# Changing a nanobody's side chains against a TrmB family regulator

The target is a TrmB family transcriptional regulator from Acidianus.

Target sequence: MERESISRYSSVLSTNSGLKVRSDQLIKAIYGLSETDLMVLKALTELNNATANQISKRINVNKSSVIKSLKILNERGFVERSKSRSAGKGRPTFVYTINIQLPSKIREDLKQLAESF

Starting nanobody, numbered sequentially along the chain: QVQLQESGGGLVAAGGSLRLSCAASGNTSRIRTMGWYRQAPGKERELVASISIFGFADYADSVKGRFTISRDNAKNTVYLAMASLKPEDTAVYYCAAIDQRDGYYDVHEESAYDYWGQGTQVTVSS

The predicted pose of the binder on its target:
């Protein structure tokens, strides 16, 4: 079975020497992310200010695994957590969004890795 | 207020290529995700591709591997490079953009898009 849903979220990076790498696989490898971490990250490129439950339903992964990945992604600076003001009366719910600085962070990390060669 | 203007549509033979452009003007600092929708005769309008301000792209299954969305933030322009075109790709193609907001949205929901271009016709002949 082809994994088309995963490839829908990834561009291909190329060099003049002809190297081609999927950007999602590069990010996964550089930052040591699990497949679930990557699935959660990709979901947040589509959803803004989403709850763990909304992400869980989007990627069909149990909520506890999503929460675990969100913690990892937040600790590594990929996603931000905030409290949503409740539309009803209940307790504020955590919502998650991609760190707006993520493209800059990745670019800077790659630059520093290249300099360490 | 933001205005979107598409260009690059036309008639092309099957197997051919086209490149659509969409230039945004007005209060463009408010623009977040941009995308391309298409509507073929007798069908509902569907998302073809979207691209975030971070450059993360999403594609409909029907165009994966043949279409590439890209974005030039300096020019406030989004592009759709279409290759290996098929008669089934014949449609009016619309540029759309999501306005800045703090609330929930999903880029796959048409209602998330606040701004729409007037559309450009792409016709693929056999």
């Amino acid at each position: 079975m082809e994994r088309e849903s995963i490839s829908r979220y990834s561009s291909v990076l190329s060099t003049n020497s002809g190297l081609k790498v999927r950007s999602d696989q590069l990010i996964k490898a550089i930052y040591g992310l699990s497949e679930t971490d990557l699935m959660v990250l990709k979901a947040l490129t589509e959803l803004n200010n989403a709850t763990a439950n909304q992400i869980s339903k989007r990627i069909n992964v149990n909520k506890s695994s999503v929460i675990k990945s969100l913690k990892i992604l937040n600790e590594r600076g990929f996603v931000e957590r905030s409290k949503s003001r409740s539309a009803g009366k209940g307790r504020p719910t955590f919502v998650y969004t991609i760190n707006i600085q993520l493209p800059s962070k990745i670019r800077e990390d790659l630059k520093q890795l290249a300099e360490s060669f | 207020q933001v205005q979107l203007q598409e260009s690059g549509g036309g008639l092309v033979a099957a197997g051919g290529s086209l490149r659509l452009s969409c230039a945004a003007s007005g209060n463009t600092s408010r623009i977040r995700t941009m995308g391309w929708y298409r509507q073929a005769p007798g069908k509902e309008r569907e998302l073809v591709a979207s691209i975030s301000i971070f450059g993360f792209a999403d594609y409909a299954d029907s165009v994966k591997g043949r279409f590439t969305i890209s974005r030039d933030n300096a020019k406030n322009t989004v592009y759709l490079a279409m290759a290996s075109l098929k008669p089934e790709d014949t449609a009016v193609y619309y540029c759309a953009a999501i306005d800045q907001r703090d609330g929930y949205y999903d880029v796959h929901e048409e209602s998330a898009y606040d701004y729409w271009g007037q559309g450009t016709q792409v016709t693929v002949s056999s």

All structures and outcomes described here are computed predictions that no experiment has checked.

## Step 1: F54S/D106E

F54S/D106E is expected to weaken the complex greatly. In the starting binder, F54 in CDR2 rests against the target's hydrophobic I98, I100 and P103, while D106 in CDR3 touches target L47 and forms a salt bridge with R58. The variant cannot be placed reliably on the target. Glutamate keeps the charge, so I suspect the loss of the ring, but this pair cannot separate the causes. The starting sequence remains the working design.

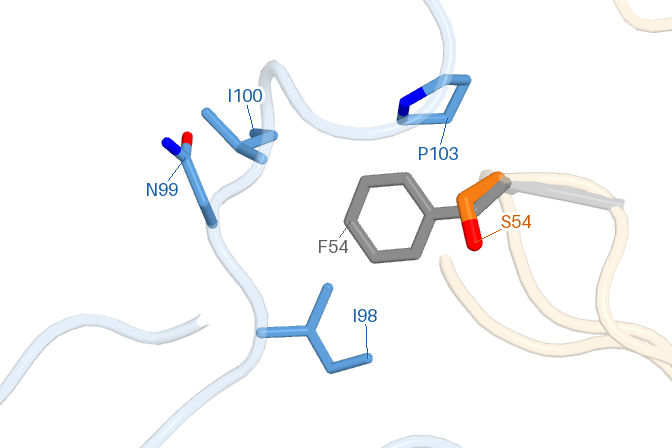
F54S laid onto the earlier pose, with the old side chain gray, the new one orange, and target I98, N99, I100 and P103 blue. The close-ups each come from a single predicted structure, whose polar contacts are dashed; only those that persist from model to model count as bonds in the text.

## Step 2: V107R/H108R

The predicted effect of V107R/H108R on binding is strongly unfavorable. Both original CDR3 residues lie against target E46, with V107 bonded to it backbone to backbone and H108 hydrogen bonded to target R58. With the arginines, no convincing binding mode emerges. They may crowd the loop or be repelled by R58, and neither is kept.

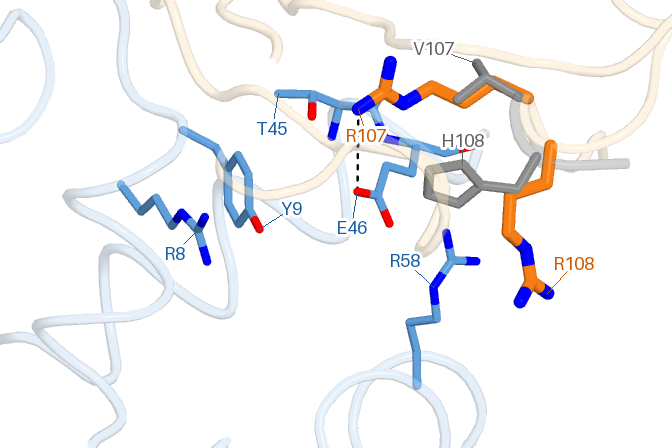
V107R/H108R with target R8, Y9, T45, E46 and R58.

## Step 3: V107A

Predicted affinity goes up with V107A. Alanine keeps valine's backbone hydrogen bond and packing with target E46, and elsewhere binder R32 gains a hydrogen bond to target T97. This position seems to work mainly through its backbone, and a smaller side chain may let the loop settle more comfortably. V107A enters the working design.

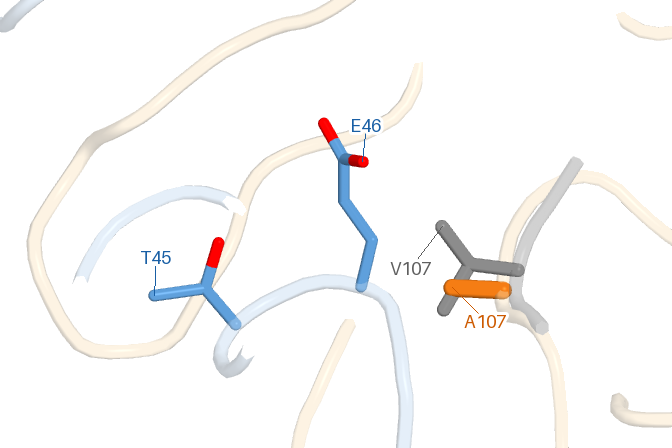
V107A beside target T45 and E46.

## Step 4: R30S

The modeled complex suggests that R30S leaves binding about where it is. Neither residue at this CDR1 position makes a lasting contact with the target, which probably explains the indifference. Binder R32 loses its bond to target T97, and binder I53 its contact with target I100, at no evident cost. R30 stays.

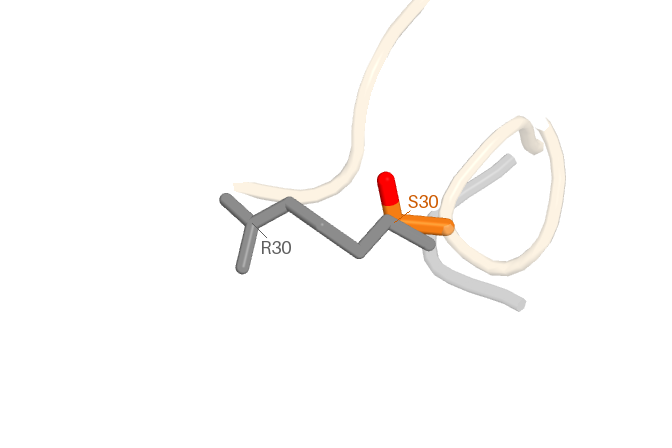
R30S, with no target residue near enough to draw.

## Step 5: G103S/E109K

With G103S/E109K, the binder is predicted to hold more tightly than the working design. In CDR3, S103 makes the same backbone hydrogen bond to target N48 as glycine, and position 109 has no persistent target contact before or after. The contacts therefore do not explain the gain. Serine might restrain the loop, or the charge reversal might act at a distance, but neither can take the credit here. Both are carried forward.

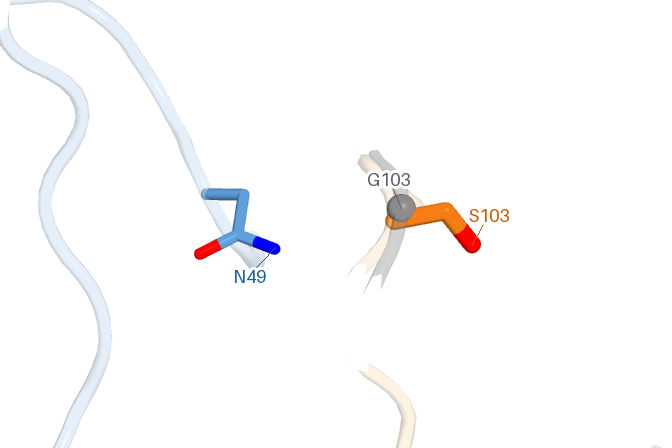
G103S beside target N49.

## Step 6: F54L

The F54L change boosts computed affinity. In the working design, binder F54 sits among target T45, I98, L102, P103 and I106. Leucine gives up I106, reaches L41 and keeps the rest, while the neighboring binder F56 picks up target I27. My reading is that this largely aliphatic patch accommodates a branched side chain better than a flat ring. L54 joins the working design.

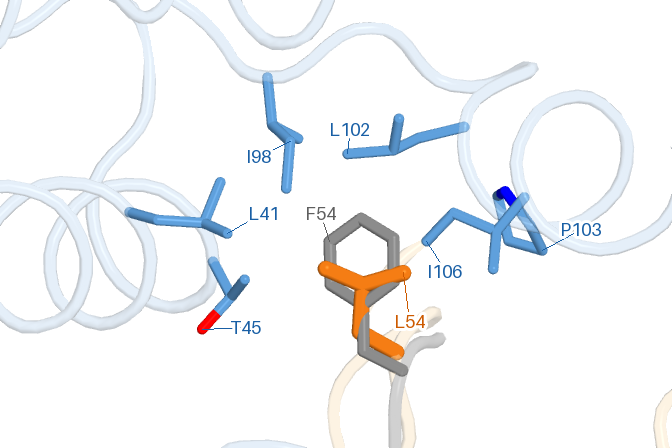
F54L among target L41, T45, I98, L102, P103 and I106.

## Step 7: D58H

D58H is expected to leave the complex about as stable as before. D58 in CDR2 lies against target I6 and R8 and forms a salt bridge with R8, but it also sits near the target's like-charged E46. Histidine only grazes target Y9. Binder Y59 and D61 lose their backbone bonds to target S7 and S5, while binder H108 gains a hydrogen bond and packing with E46. Those gains and the relief of repulsion may offset the losses. D58 is retained.

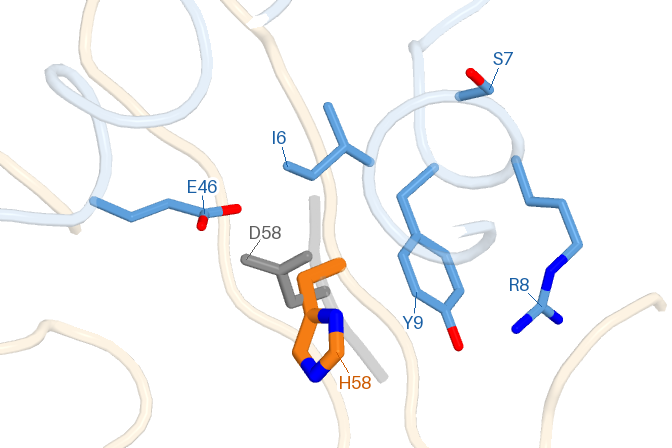
D58H with target I6, S7, R8, Y9 and E46.

## Step 8: Y104F

The predicted effect of Y104F on binding is essentially nil. Either ring at this CDR3 position covers target L47, A50 and Q54, so the tyrosine hydroxyl appears dispensable. The working design keeps Y104.

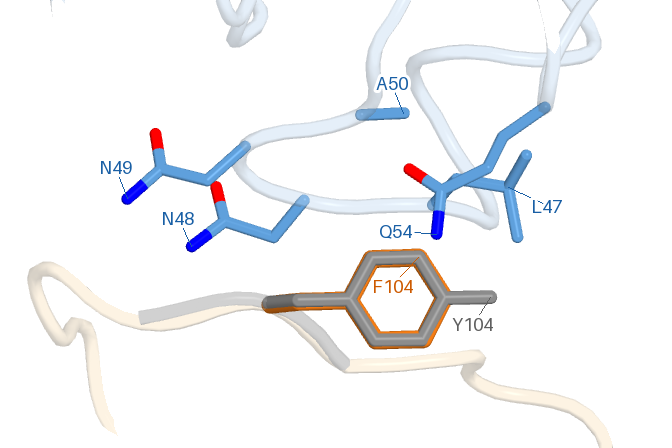
Y104F against target L47, N48, N49, A50 and Q54.

## Step 9: Y105S

Computed affinity stays flat with Y105S. Serine loses the ring's packing against target N48 but preserves the hydrogen bond between their backbones, which seems to be what matters. Binder R32 shifts from the backbone of target I98 toward L44, L47 and N48, while binder L54 and F56 let go of target P103 and I27, respectively. The change is not adopted.

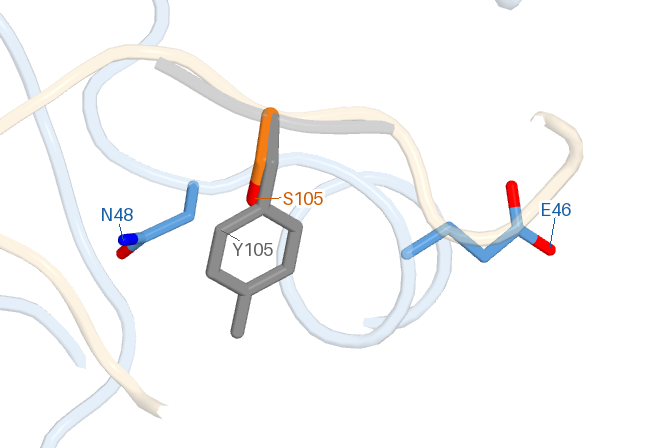
Y105S near target E46 and N48.

## Step 10: D106L

In the modeled complex, D106L loosens binding sharply. Leucine still touches target L47 but cannot replace aspartate's salt bridge with R58. Farther away, binder R32 and T33 lose their bonds to the backbones of target I98 and T45, and binder L54 comes off T45, although binder F56 gains target L41. The likeliest cause is that R58 is left without its countercharge, so D106 stays.

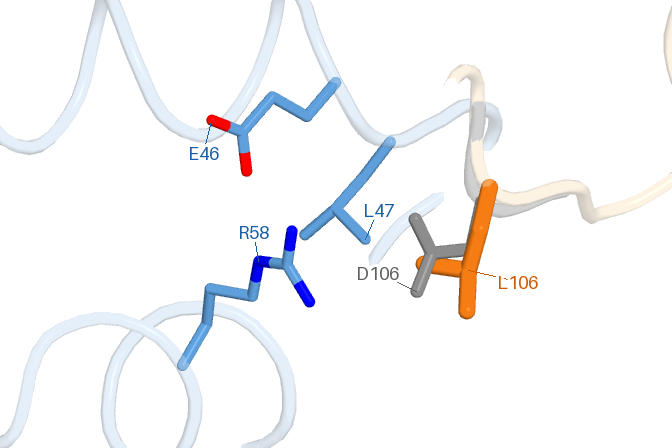
D106L with target E46, L47 and R58.

## Step 11: S29N

S29N is predicted to bind on par with the working design. Serine and asparagine both merely brush target I100, so this CDR1 position probably lies too far out for a modest polar swap to matter. S29 remains.

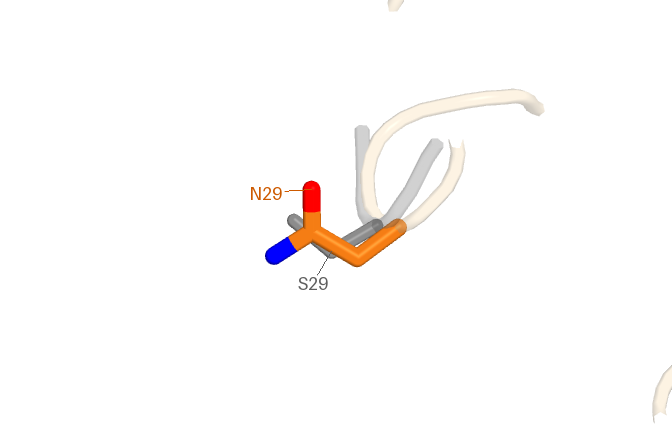
S29N, with no target residue within drawing distance.

## Step 12: Y104V

The Y104V change severely compromises predicted affinity and is dropped. Where tyrosine spreads over target L47, A50 and Q54, valine only skims N48 and N49, and binder R32 also loses its bond to target T97. Since phenylalanine is tolerated, hydrophobicity alone seems insufficient: the side chain probably needs the reach and broad face of a ring.

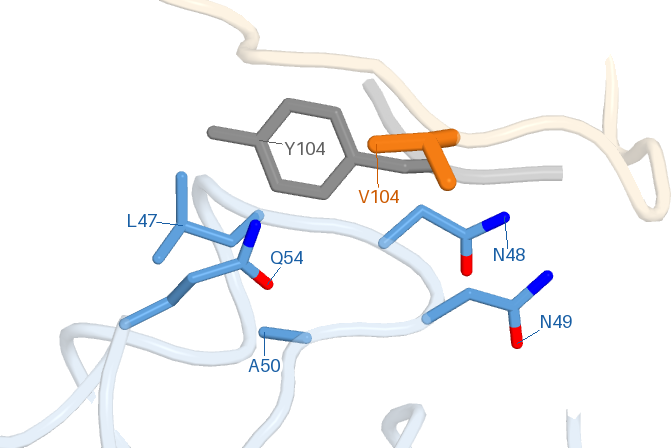
Y104V with target L47, N48, N49, A50 and Q54.

## Step 13: Y59W

Y59W is expected to make little difference to the strength of the complex. This CDR2 residue keeps its backbone bond to target S7, and the larger ring extends its packing from target Y9 to S7 and R8. Binder F56 gains target L41, but binder K64 and L54 lose their packing with target S7 and T45. It looks like an even trade, and Y59 stays.

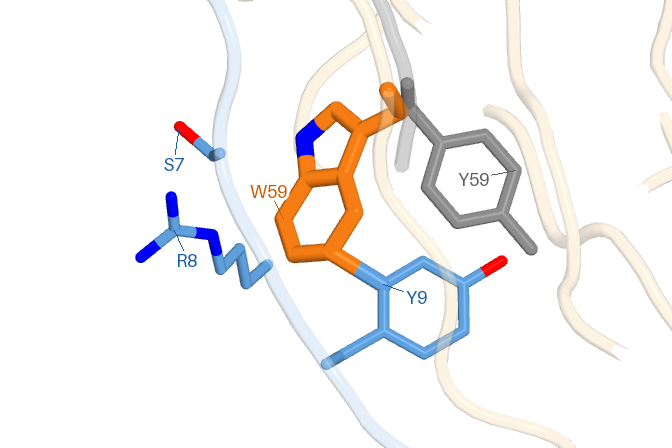
Y59W alongside target S7, R8 and Y9.

## Step 14: S52N

The computed effect of S52N on binding is unfavorable. S52 in CDR2 sits against target T45. Asparagine keeps that contact and adds a hydrogen bond to T45, but binder T33 loses its own bond to the T45 backbone. The larger side chain may be displacing a better interaction, so the new bond brings no net benefit. S52 is kept.

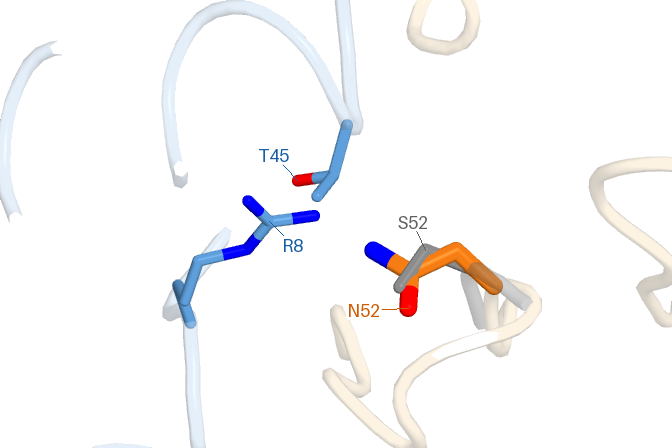
S52N near target R8 and T45.

## Step 15: L54S

Predicted affinity falls steeply with L54S. Leucine nestles among target L41, T45, I98, L102 and P103, whereas the serine variant has no dependable placement at all. A small polar group presumably cannot fill this hydrophobic patch, which also suggests that serine here could account for the result of step 1. L54 stays.

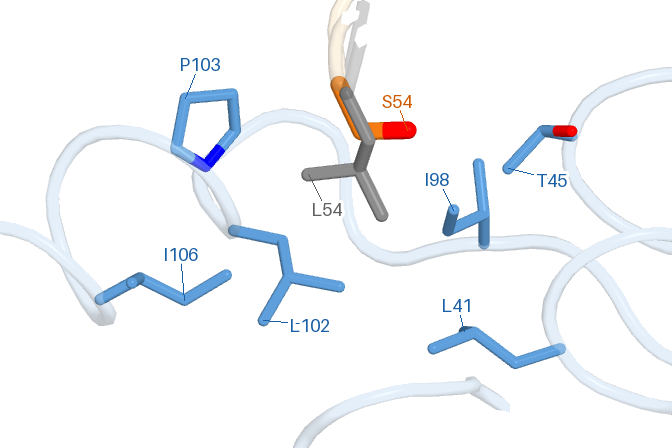
L54S laid onto the earlier pose, with target L41, T45, I98, L102, P103 and I106.

## Step 16: S52T/Y104F

The modeled complex points to looser binding with S52T/Y104F. Both positions keep their target partners, T45 for residue 52 and L47, A50 and Q54 for residue 104. Binder A57 gains packing with target Y9, but binder R32, G55 and D61 lose hydrogen bonds to target I98, S11 and S7, respectively. Because Y104F alone is neutral, suspicion falls on threonine, whose extra methyl may nudge CDR2 out of place. Neither change is kept.

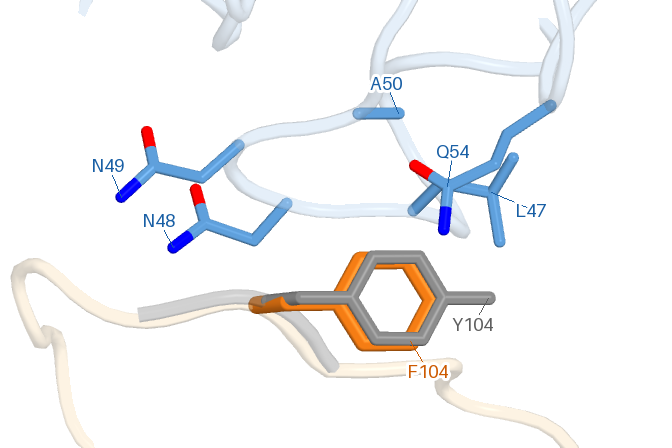
Y104F from this pair, with target L47, N48, N49, A50 and Q54.

## Step 17: Y59L

With Y59L, predicted binding is level with the working design. Leucine preserves the backbone bond to target S7 and the packing against Y9. Binder A57 and I69 gain contacts with Y9 and binder F56 reaches target L41, while binder L54 loses target T45. As with tryptophan, the backbone pairing seems to matter more than the shape of the hydrophobic side chain. Y59 is retained.

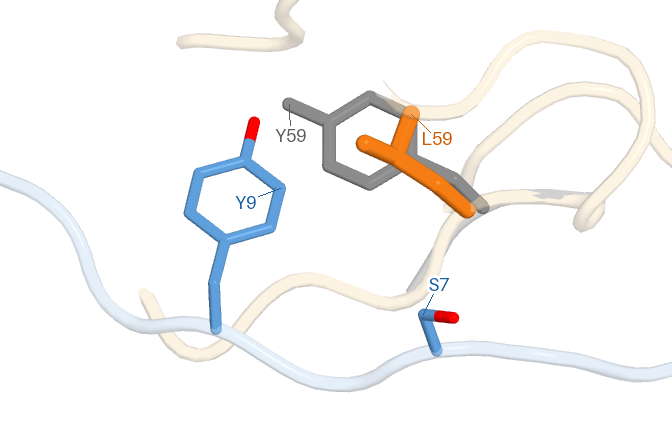
Y59L beside target S7 and Y9.

## Step 18: S29W/S103G

S29W/S103G reduces predicted affinity and is set aside. W29 loses serine's faint contact with target I100, while G103 keeps the backbone bond to target N48 and adds one to N49. Binder R32 loses its bonds to target T97 and I98, although the binder's own L47 and H108 gain packing with target I6 and E46. A more flexible CDR3 would fit with step 5, but tryptophan could equally disturb CDR1, and neither change is tested alone.

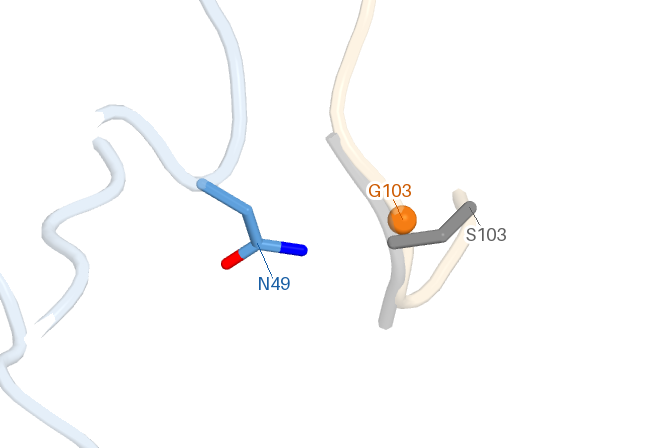
S103G beside target N49.

## The final design: F54L/G103S/V107A/E109K

The best design is the working design reached in step 6, which is predicted to bind far better than the starting nanobody.

Final sequence: QVQLQESGGGLVAAGGSLRLSCAASGNTSRIRTMGWYRQAPGKERELVASISILGFADYADSVKGRFTISRDNAKNTVYLAMASLKPEDTAVYYCAAIDQRDSYYDAHKESAYDYWGQGTQVTVSS

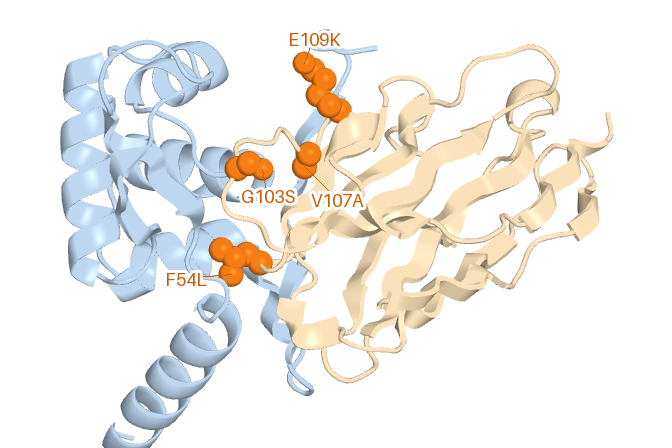
The whole final complex, with the target pale blue, the binder pale orange and the side chains of F54L/G103S/V107A/E109K as orange spheres.

## What this target wants from a binder

The predictions favor a hydrophobic anchor at binder position 54, seated among target L41, T45, I98, L102 and P103, where leucine does better than phenylalanine. In CDR3 they favor an aromatic ring at 104, tyrosine or phenylalanine, over target L47, A50 and Q54, and aspartate at 106 opposite target R58.

Around these anchors, much of the modeled interface runs through backbone hydrogen bonds. Binder G55, A57, Y59 and D61 pair with target S11, S9's position being occupied by tyrosine (Y9), S7 and S5, while CDR3 follows target E46, N48 and N49. Binder R32 and T33 add bonds to the backbones of target I98 and T45. Small side chains are preferred where the chains come close, with serine at binder 52 and alanine at 107. Binder S103 and K109 are favored as a pair, with their separate contributions unresolved. Positions 30, 58, 59 and 105 tolerate the replacements tried, as 29 does asparagine, without any gain.

The predictions argue against serine at 54, a short branched residue at 104, trading the charge at 106 for a hydrophobic group, extra bulk at 52, and arginines together at 107 and 108.